Antibody Fv mutations against a bacterial DUF3862 domain-containing protein

Target sequence: MANSIKALSLAAVTSLLLTGCNKVTQENFEKIEVAMAYSDVTTIIGEPDNCESLSLFKNCFWGDNKKQISIKFVDDKVTLKTSKGLTP

Starting Fv: VH: QVQLVQSGAEVKKPGASVKLSCKASGYKEDLSYMHWVRQAPGQSLEWLGWIFEGYDVKQYSQKFQDRVTITRDTSARTSYMELSSLRSGDTAVYFCARDGFDSTPGNFQYWGKGTLVTVSS VL: DIQMTQSPDSLAVSLGERATINCKSSQSRPKRRLLNIELAWYQQKPGQPPKVLIYWEDKRASGVPDRFSASGSGTDFTLTISSLQAADVAVYYCHQEYLITTTFGQGTKVEIK

The predicted pose of the binder on its target:
């Protein structure tokens, strides 16, 4: 009877792993600033769902058709942010 | 409100250069793209390039890259566009246009009134 | 580069009637699920700079009357003026931005019949 505590721990861990997708929010969008590095953006809103790049320029997208954040980067730094469907 | 004030009309001969200015006011910081767009009489809008005013990073249209230079004077909050080796086909109204940082979806929200450049012999 | 082709080049419409302008993008590269947040429509009246009407494909800019609407997906986009007024006589441009490329359509002149 090793491990009813282990079973509870696994369920808790599983629940925590499922929460990462809620970072596309107005609150987090407002934390993003000009010149912020890409890695700092991903700390706030997680990994992007899609990015496209050409030379120094990168456009990245988070979210879906209803709620989304789009960010332009030049030389790994934020230059423009936009959002759709976010509510305060 | 953001306002873009452009320099006055210019008359040039073929082969010369022209340097136009666009002074911005009504925003807190240099946190946006400044675009230059021209329109020949009776013709479509034609994008020349942009500068990101915060970092002196710029991109030019392939058609114009050999003749256009976009610069900025940060203390004057003024962008400049210089077009060299002018020809009669460069006769146009030249606009500056700016998009915002956190509420603009990558569109040209603010436009100057334009500067007419006439290239004639 | 992206090419934006508008149709028609000019359009004459009676007051109070519907005007429809089409715009087609030559975009062939894969991109994020066609959210079209980089597409806009501009109005330009004689002697004036362009003014944004619609951004983000279908969002009206502040102060734009609700008779202006836009739709589309993929490569095909439409601007509609549901009931043309005299103040709507202008040239209309579609515009798309993708990475470092920005492109205007050739314009559609709208007149009163």
């Amino acid at each position: 009877m090793a491990n009813s505590i282990k079973a509870l721990s696994l369920a808790a861990v599983t629940s925590l792993l499922l929460t990462g997708c809620n970072k596309v929010t107005q609150e987090n969008f407002e934390k993003i600033e000009v010149a912020m590095a890409y890695s700092d953006v991903t700390t706030i809103i997680g990994e992007p769902d899609n990015c496209e790049s050409l030379s120094l320029f990168k456009n990245c997208f988070w979210g879906d058709n209803k709620k989304q954040i789009s960010i332009k980067f030049v030389d790994d730094k934020v230059t423009l942010k936009t959002s759709k469907g976010l509510t305060p | 409100q953001v306002q873009l004030v452009q320099s006055g009309a210019e008359v040039k001969k073929p082969g010369a250069s022209v340097k136009l200015s666009c002074k911005a006011s009504g925003y807190k910081e240099d946190l946006s793209y400044m675009h230059w767009v021209r329109q020949a009489p009776g013709q479509s809008l034609e994008w020349l390039g942009w500068i990101f005013e915060g970092y002196d990073v710029k991109q030019y249209s392939q058609k114009f890259q050999d003749r256009v230079t976009i610069t900025r004077d940060t203390s004057a909050r003024t962008s400049y566009m210089e077009l060299s080796s002018l020809r009669s086909g460069d006769t146009a109204v030249y606009f500056c246009a700016r998009d915002g940082f956190d509420s603009t979806p990558g569109n040209f929200q603010y436009w100057g009134k334009g500067t007419l450049v006439t290239v004639s012999s | 580069d992206i090419q934006m082709t508008q149709s028609p080049d000019s359009l004459a419409v009676s007051l109070g009637e519907r005007a429809t302008i089409n715009c087609k993008s030559s975009q062939s590269r894969p991109k994020r699920r066609l959210l079209n947040i980089e597409l806009a429509w501009y109005q330009q009246k004689p002697g004036q700079p362009p003014k944004v009407l619609i951004y983000w494909e279908d969002k009206r800019a502040s102060g734009v009357p609700d008779r202006f609407s836009a739709s589309g997906s993929g490569t095909d986009f439409t601007l509609t003026i549901s009931s043309l007024q005299a103040a709507d006589v202008a040239v209309y441009y579609c515009h798309q931005e993708y990475l470092i490329t920005t492109t205007f359509g050739q314009g559609t002149k709208v007149e009163i019949k």

The site lies mostly on the target's strands. At the start, the heavy chain covers target Val34, Phe57 and Thr79 to Thr82, while the light chain reaches target Glu52, Lys72 and Lys84. Numbering is sequential along each chain. All structures and outcomes here are computed predictions, untested by experiment.

Design 1. Introducing heavy leucine 31 to aspartate, tyrosine 55 to arginine and glycine 100 to alanine, with light glutamate 38 to isoleucine, lowers predicted affinity. Heavy Leu31 originally rests on target Val34, while the other three only graze the target. The variant has no reliable pose, leaving the cause unclear.

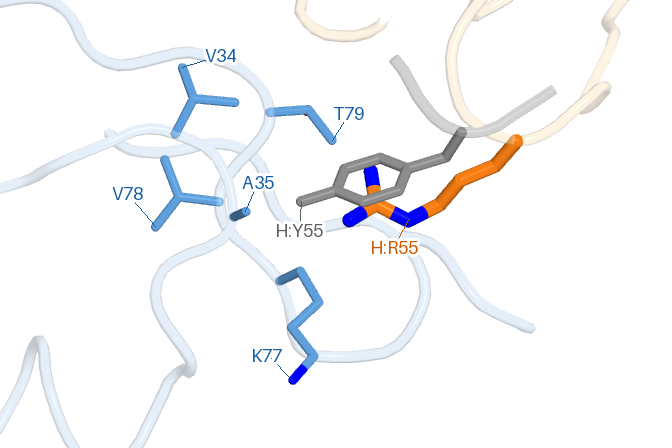
Heavy tyrosine 55 to arginine near target Ala35, Lys77 and Thr79, with the old side chain gray, the new orange and the target blue. These views use one predicted model apiece and draw its polar contacts as dashes; the text counts only contacts that most of the models share.

Design 2. The variant with heavy tyrosine 55 to phenylalanine and phenylalanine 101 to serine, plus light lysine 31 to leucine and isoleucine 100 to valine, looks like a better binder in prediction and becomes the running best. The pose shifts. Heavy Tyr55 only brushes target Lys77, whereas Phe55, lacking the hydroxyl, packs against Ala35, Lys77 and Thr79. This may offset losing heavy Phe101's broad packing and backbone hydrogen bond to target Lys81, though no mutation is isolated. Light Val100 keeps target Phe57 but loses Leu54, and light position 31 stays unengaged.

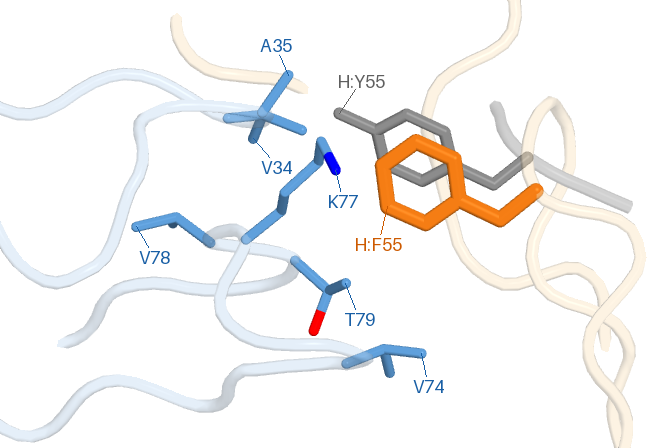
Heavy tyrosine 55 to phenylalanine near target Ala35, Lys77 and Thr79.

Design 3. Should the binder carry light glutamate 38 to phenylalanine, its predicted affinity will rise. The CDR-L1 glutamate has no lasting contact, but the ring lies against target Lys72, Leu80 and Thr82, and light Ile37 gains target Gln68. The ring probably buries nonpolar surface that suits a carboxylate poorly. The mutation is carried forward.

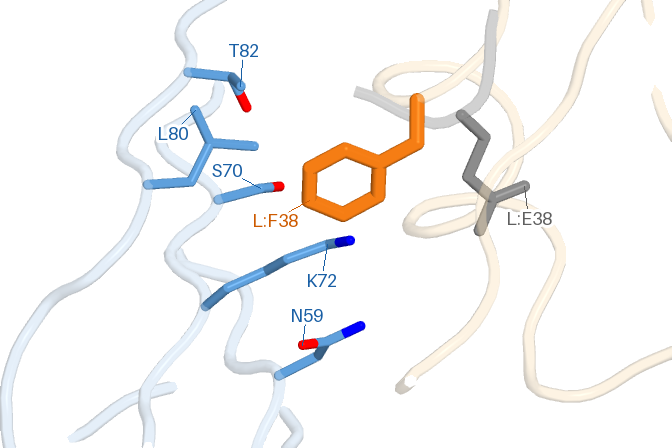
Light glutamate 38 to phenylalanine near target Lys72, Leu80 and Thr82.

Design 4. Heavy tyrosine 33 to tryptophan, phenylalanine 52 to proline and phenylalanine 55 to glutamate, with light arginine 33 to threonine: likely a far poorer binder than the running best, as modelled. All three original heavy rings touch target Thr79, with Tyr33 hydrogen-bonding to it, and light Arg33 bonds to the target Gly63 backbone. No dependable pose emerges, perhaps because the aromatic cluster is dismantled.

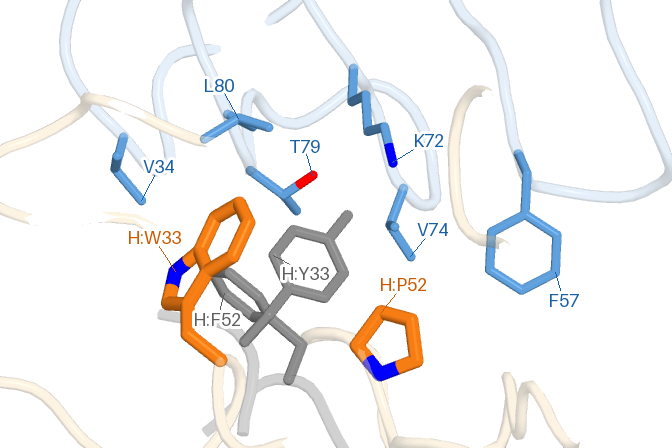
Heavy tyrosine 33 to tryptophan and phenylalanine 52 to proline, overlaid on the earlier pose near target Thr79 and Leu80.

Design 5. Introducing heavy glycine 54 to lysine lowers computed affinity. The CDR-H2 glycine makes no steady contact, and lysine merely skims target Ala35. Elsewhere, light Trp56 gains packing, but light Ile37 leaves target Gln68 and salt bridges to target Lys81 and Lys84 disappear, suggesting an indirect cost.

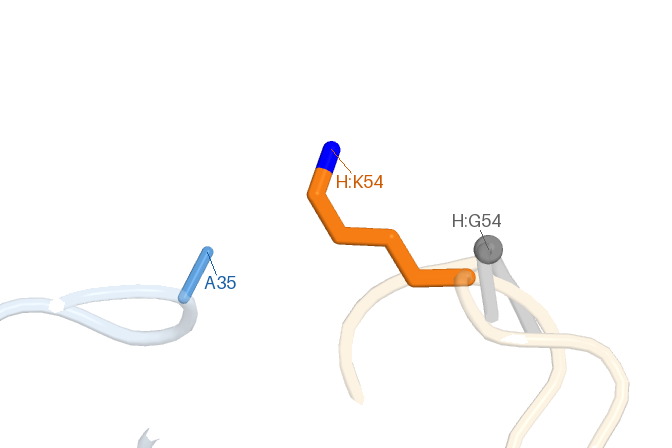
Heavy glycine 54 to lysine near target Ala35.

Design 6. The light leucine 34 to aspartate variant is predicted to bind worse than the running best. Both side chains touch target Phe61, but a carboxylate is presumably a poorer partner for that ring. The pose moves, adding heavy-chain contacts with target Leu80 and Thr82 while shedding contacts with Gln68, Lys72 and Lys81.

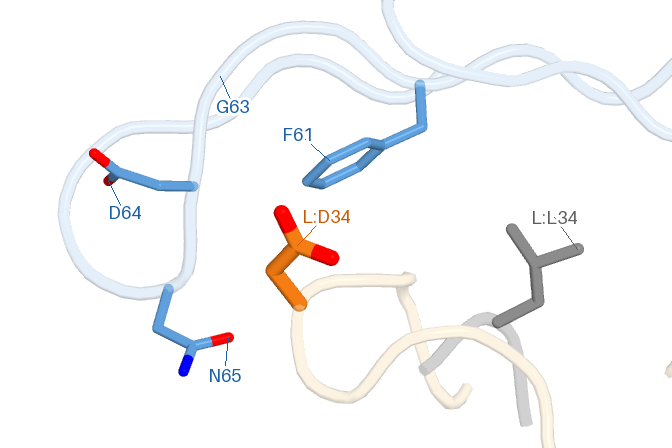
Light leucine 34 to aspartate near target Phe61 and Asp64, with the old binder overlaid on the new pose.

Design 7. Should the binder carry heavy tyrosine 33 to isoleucine and valine 57 to phenylalanine, plus light aspartate 58 to asparagine and tyrosine 98 to lysine, its predicted affinity will fall sharply. The tyrosines hydrogen-bond to target Thr79 and Glu52 respectively, heavy Val57 meets target Phe57 and Val74, and light Asp58 grazes target Lys84. The variant cannot be placed confidently, and the effects cannot be separated.

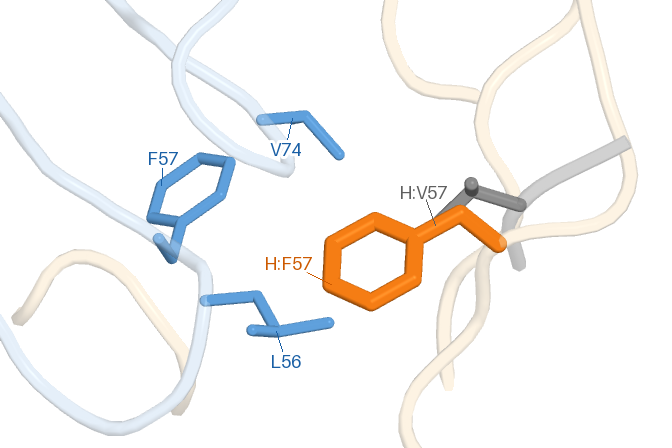
Heavy valine 57 to phenylalanine near target Phe57 and Val74.

Design 8. Heavy valine 57 to asparagine: expected to be a much poorer binder than the running best. Valine sits against target Phe57 and Val74, and asparagine yields no trustworthy pose. A polar amide probably fits this hydrophobic patch badly.

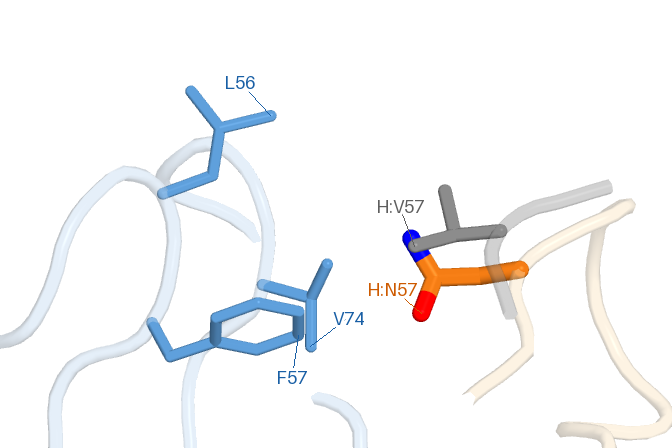
Heavy valine 57 to asparagine near target Leu56, Phe57 and Val74.

Design 9. Introducing light leucine 31 to glutamine keeps predicted affinity about level. Leucine by now touches target Glu52, and glutamine does likewise, suggesting a tolerant position. The running best retains leucine.

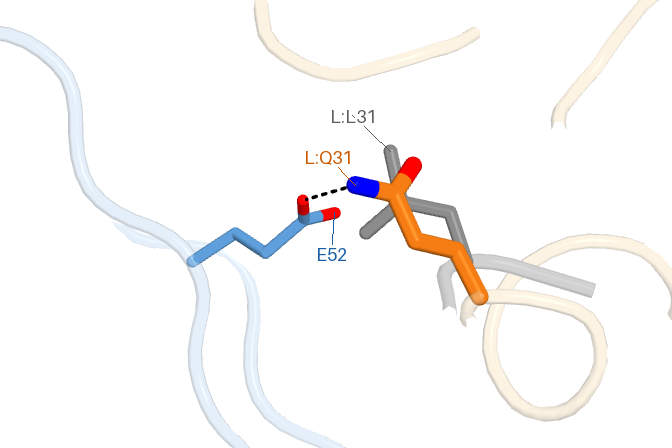
Light leucine 31 to glutamine near target Glu52.

Design 10. The variant with heavy phenylalanine 52 to leucine, valine 57 to threonine and glutamine 59 to aspartate, plus light phenylalanine 38 to methionine, looks far worse than the running best in prediction. It removes rings from target Thr79 and Leu80 and adds polarity beside target Phe57. Either could hurt, but there is no reliable pose to inspect.

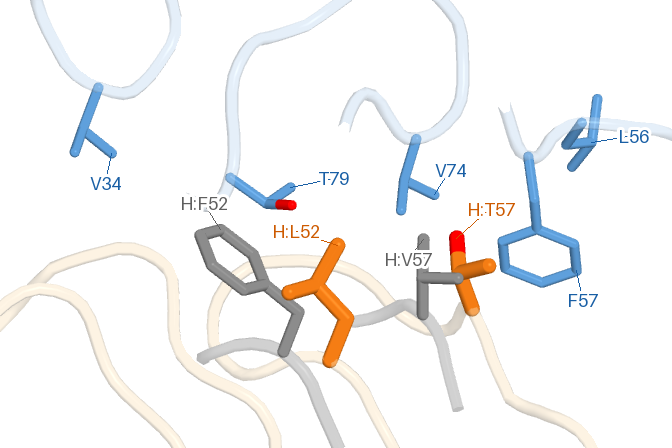
Heavy valine 57 to threonine and phenylalanine 52 to leucine near target Phe57, Val74 and Thr79.

Design 11. Should the binder carry heavy aspartate 102 to glycine, with light leucine 31 to serine, arginine 33 to lysine and leucine 34 to tyrosine, its modelled affinity will fall. Heavy Gly102 loses the salt bridge to target Lys81. In the light chain, Ser31 leaves target Glu52, Lys33 lacks arginine's bond to target Gly63, and Phe38 trades target Leu80 and Thr82 for Phe61. Gains, including light Tyr34 reaching target Asn50 and Gln68, apparently fail to compensate.

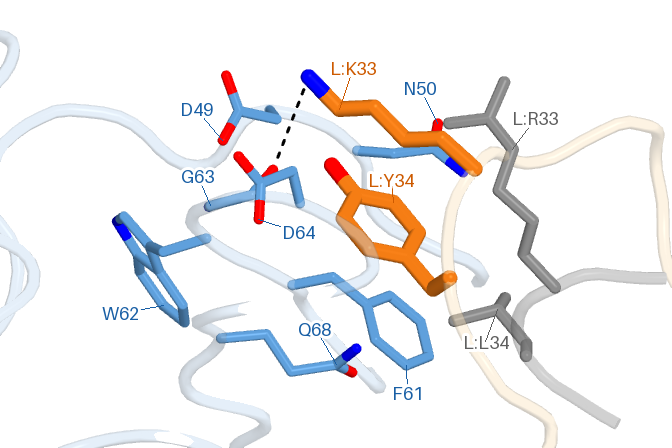
Light leucine 34 to tyrosine and arginine 33 to lysine near target Phe61 and Gly63, with the old binder overlaid on the new pose.

Design 12. Heavy aspartate 102 to glycine and serine 103 to glutamate, with light lysine 59 to threonine and glutamate 97 to aspartate: likely a better binder by prediction, and all four are kept. Neither new heavy residue holds the target, so the bridge to target Lys81 goes. The shorter light Asp97 still pairs with target Lys72. Target Lys84 switches its salt bridge from light Glu57 to Asp58 and gains packing from light Trp56. Removing light Lys59 may ease repulsion there, though this is not tested alone.

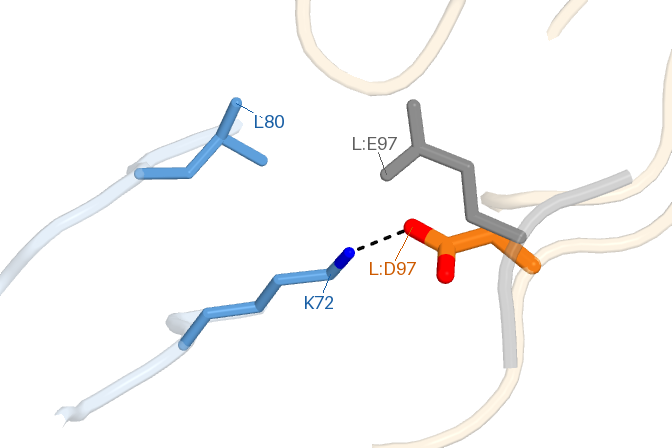
Light glutamate 97 to aspartate near target Lys72 and Leu80.

Design 13. Introducing heavy glycine 106 to aspartate lowers predicted affinity. The CDR-H3 glycine hardly reaches target Leu80, while aspartate packs against it and forms a salt bridge with target Lys72. These added contacts do not explain the decline; burying a charge may cost more than the bridge returns.

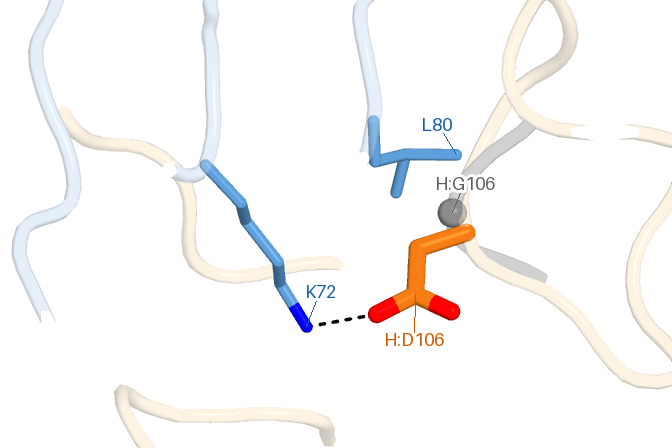
Heavy glycine 106 to aspartate near target Lys72 and Leu80.

Design 14. The heavy phenylalanine 52 to lysine variant looks like a much worse binder than the running best, as computed. Phenylalanine covers target Thr79, and lysine gives no credible pose. A flexible, charged chain probably cannot replace the ring's flat packing surface.

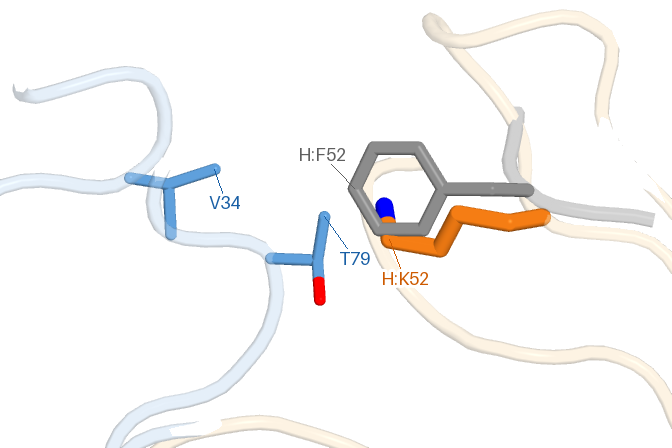
Heavy phenylalanine 52 to lysine near target Val34 and Thr79.

Design 15. Should the binder carry heavy leucine 31 to aspartate, glycine 54 to leucine and proline 105 to tyrosine, with light leucine 34 to tyrosine, its predicted affinity will hold roughly steady. In the heavy chain, Asp31 keeps target Val34, Leu54 brushes it, and Tyr105 loses proline's contact with target Thr82. Light Tyr34 keeps target Phe61 and adds Asn50, Gln68 and a hydrogen bond to the Gly63 backbone. Gains and losses may cancel, and the running best stands.

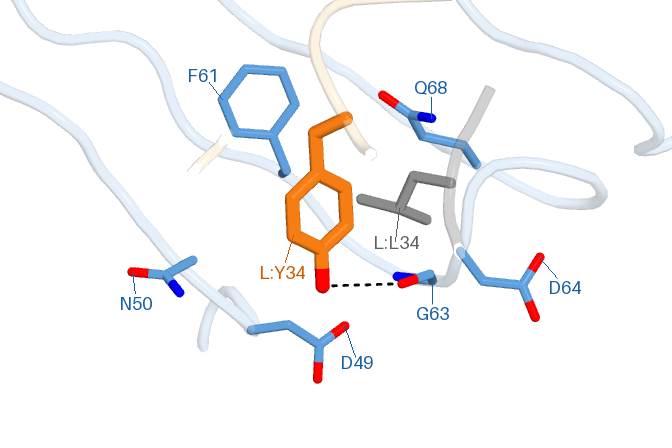
Light leucine 34 to tyrosine near target Asn50, Phe61, Gly63 and Gln68, with the old binder overlaid on the new pose.

Design 16. Light tyrosine 98 to asparagine: predicted to be a far poorer binder than the running best. The CDR-L3 tyrosine both packs against and hydrogen-bonds to target Glu52. Asparagine, which gives no reliable pose, is probably too short to do the same.

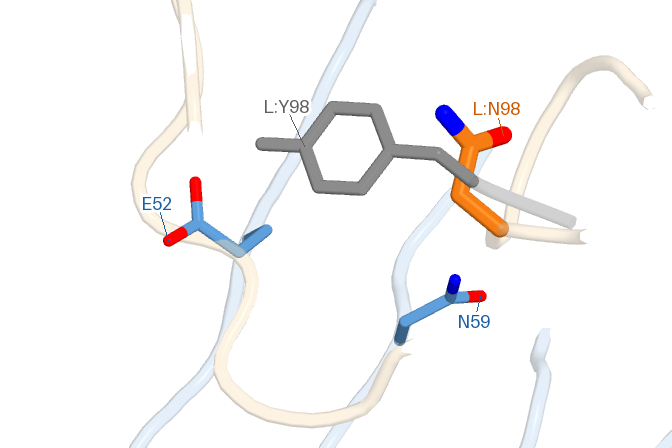
Light tyrosine 98 to asparagine, overlaid on the earlier pose near target Glu52 and Asn59.

The overall best is design 12, which includes the mutations of designs 2 and 3. It is predicted to bind far better than the start, with moderate confidence in its interface.

Final Fv: VH: QVQLVQSGAEVKKPGASVKLSCKASGYKEDLSYMHWVRQAPGQSLEWLGWIFEGFDVKQYSQKFQDRVTITRDTSARTSYMELSSLRSGDTAVYFCARDGSGETPGNFQYWGKGTLVTVSS VL: DIQMTQSPDSLAVSLGERATINCKSSQSRPLRRLLNIFLAWYQQKPGQPPKVLIYWEDTRASGVPDRFSASGSGTDFTLTISSLQAADVAVYYCHQDYLVTTTFGQGTKVEIK

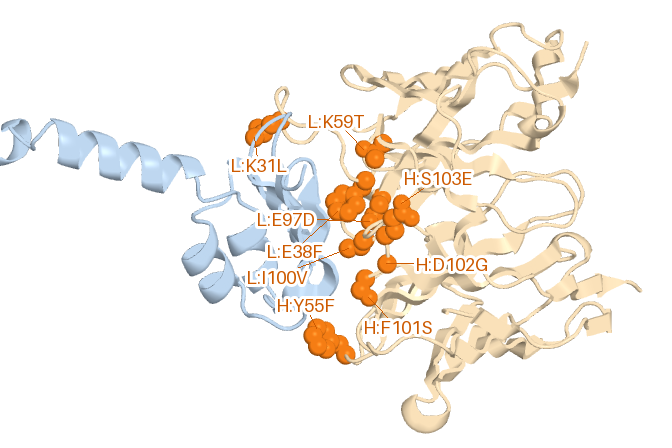
The final complex, with the target pale blue, the binder pale orange and side chains that differ from the start as orange spheres.

The predictions favor aromatic and nonpolar side chains across the target's strands. Single mutations support light Phe38 on target Lys72, Leu80 and Thr82, heavy Phe52 on target Thr79, heavy Val57 on target Phe57 and Val74, and light Tyr98 on target Glu52. Heavy Tyr33 and Phe55 complete the cluster around target Thr79, on evidence from combined mutations only. Light position 34 appears to suit leucine or tyrosine against target Phe61, and acids at light 58 and 97 pair with target Lys84 and Lys72. The predictions disfavor polar replacements at the main packing positions, aspartate at light 34, lysine at heavy 54, and aspartate at heavy 106, even though that last one adds a salt bridge.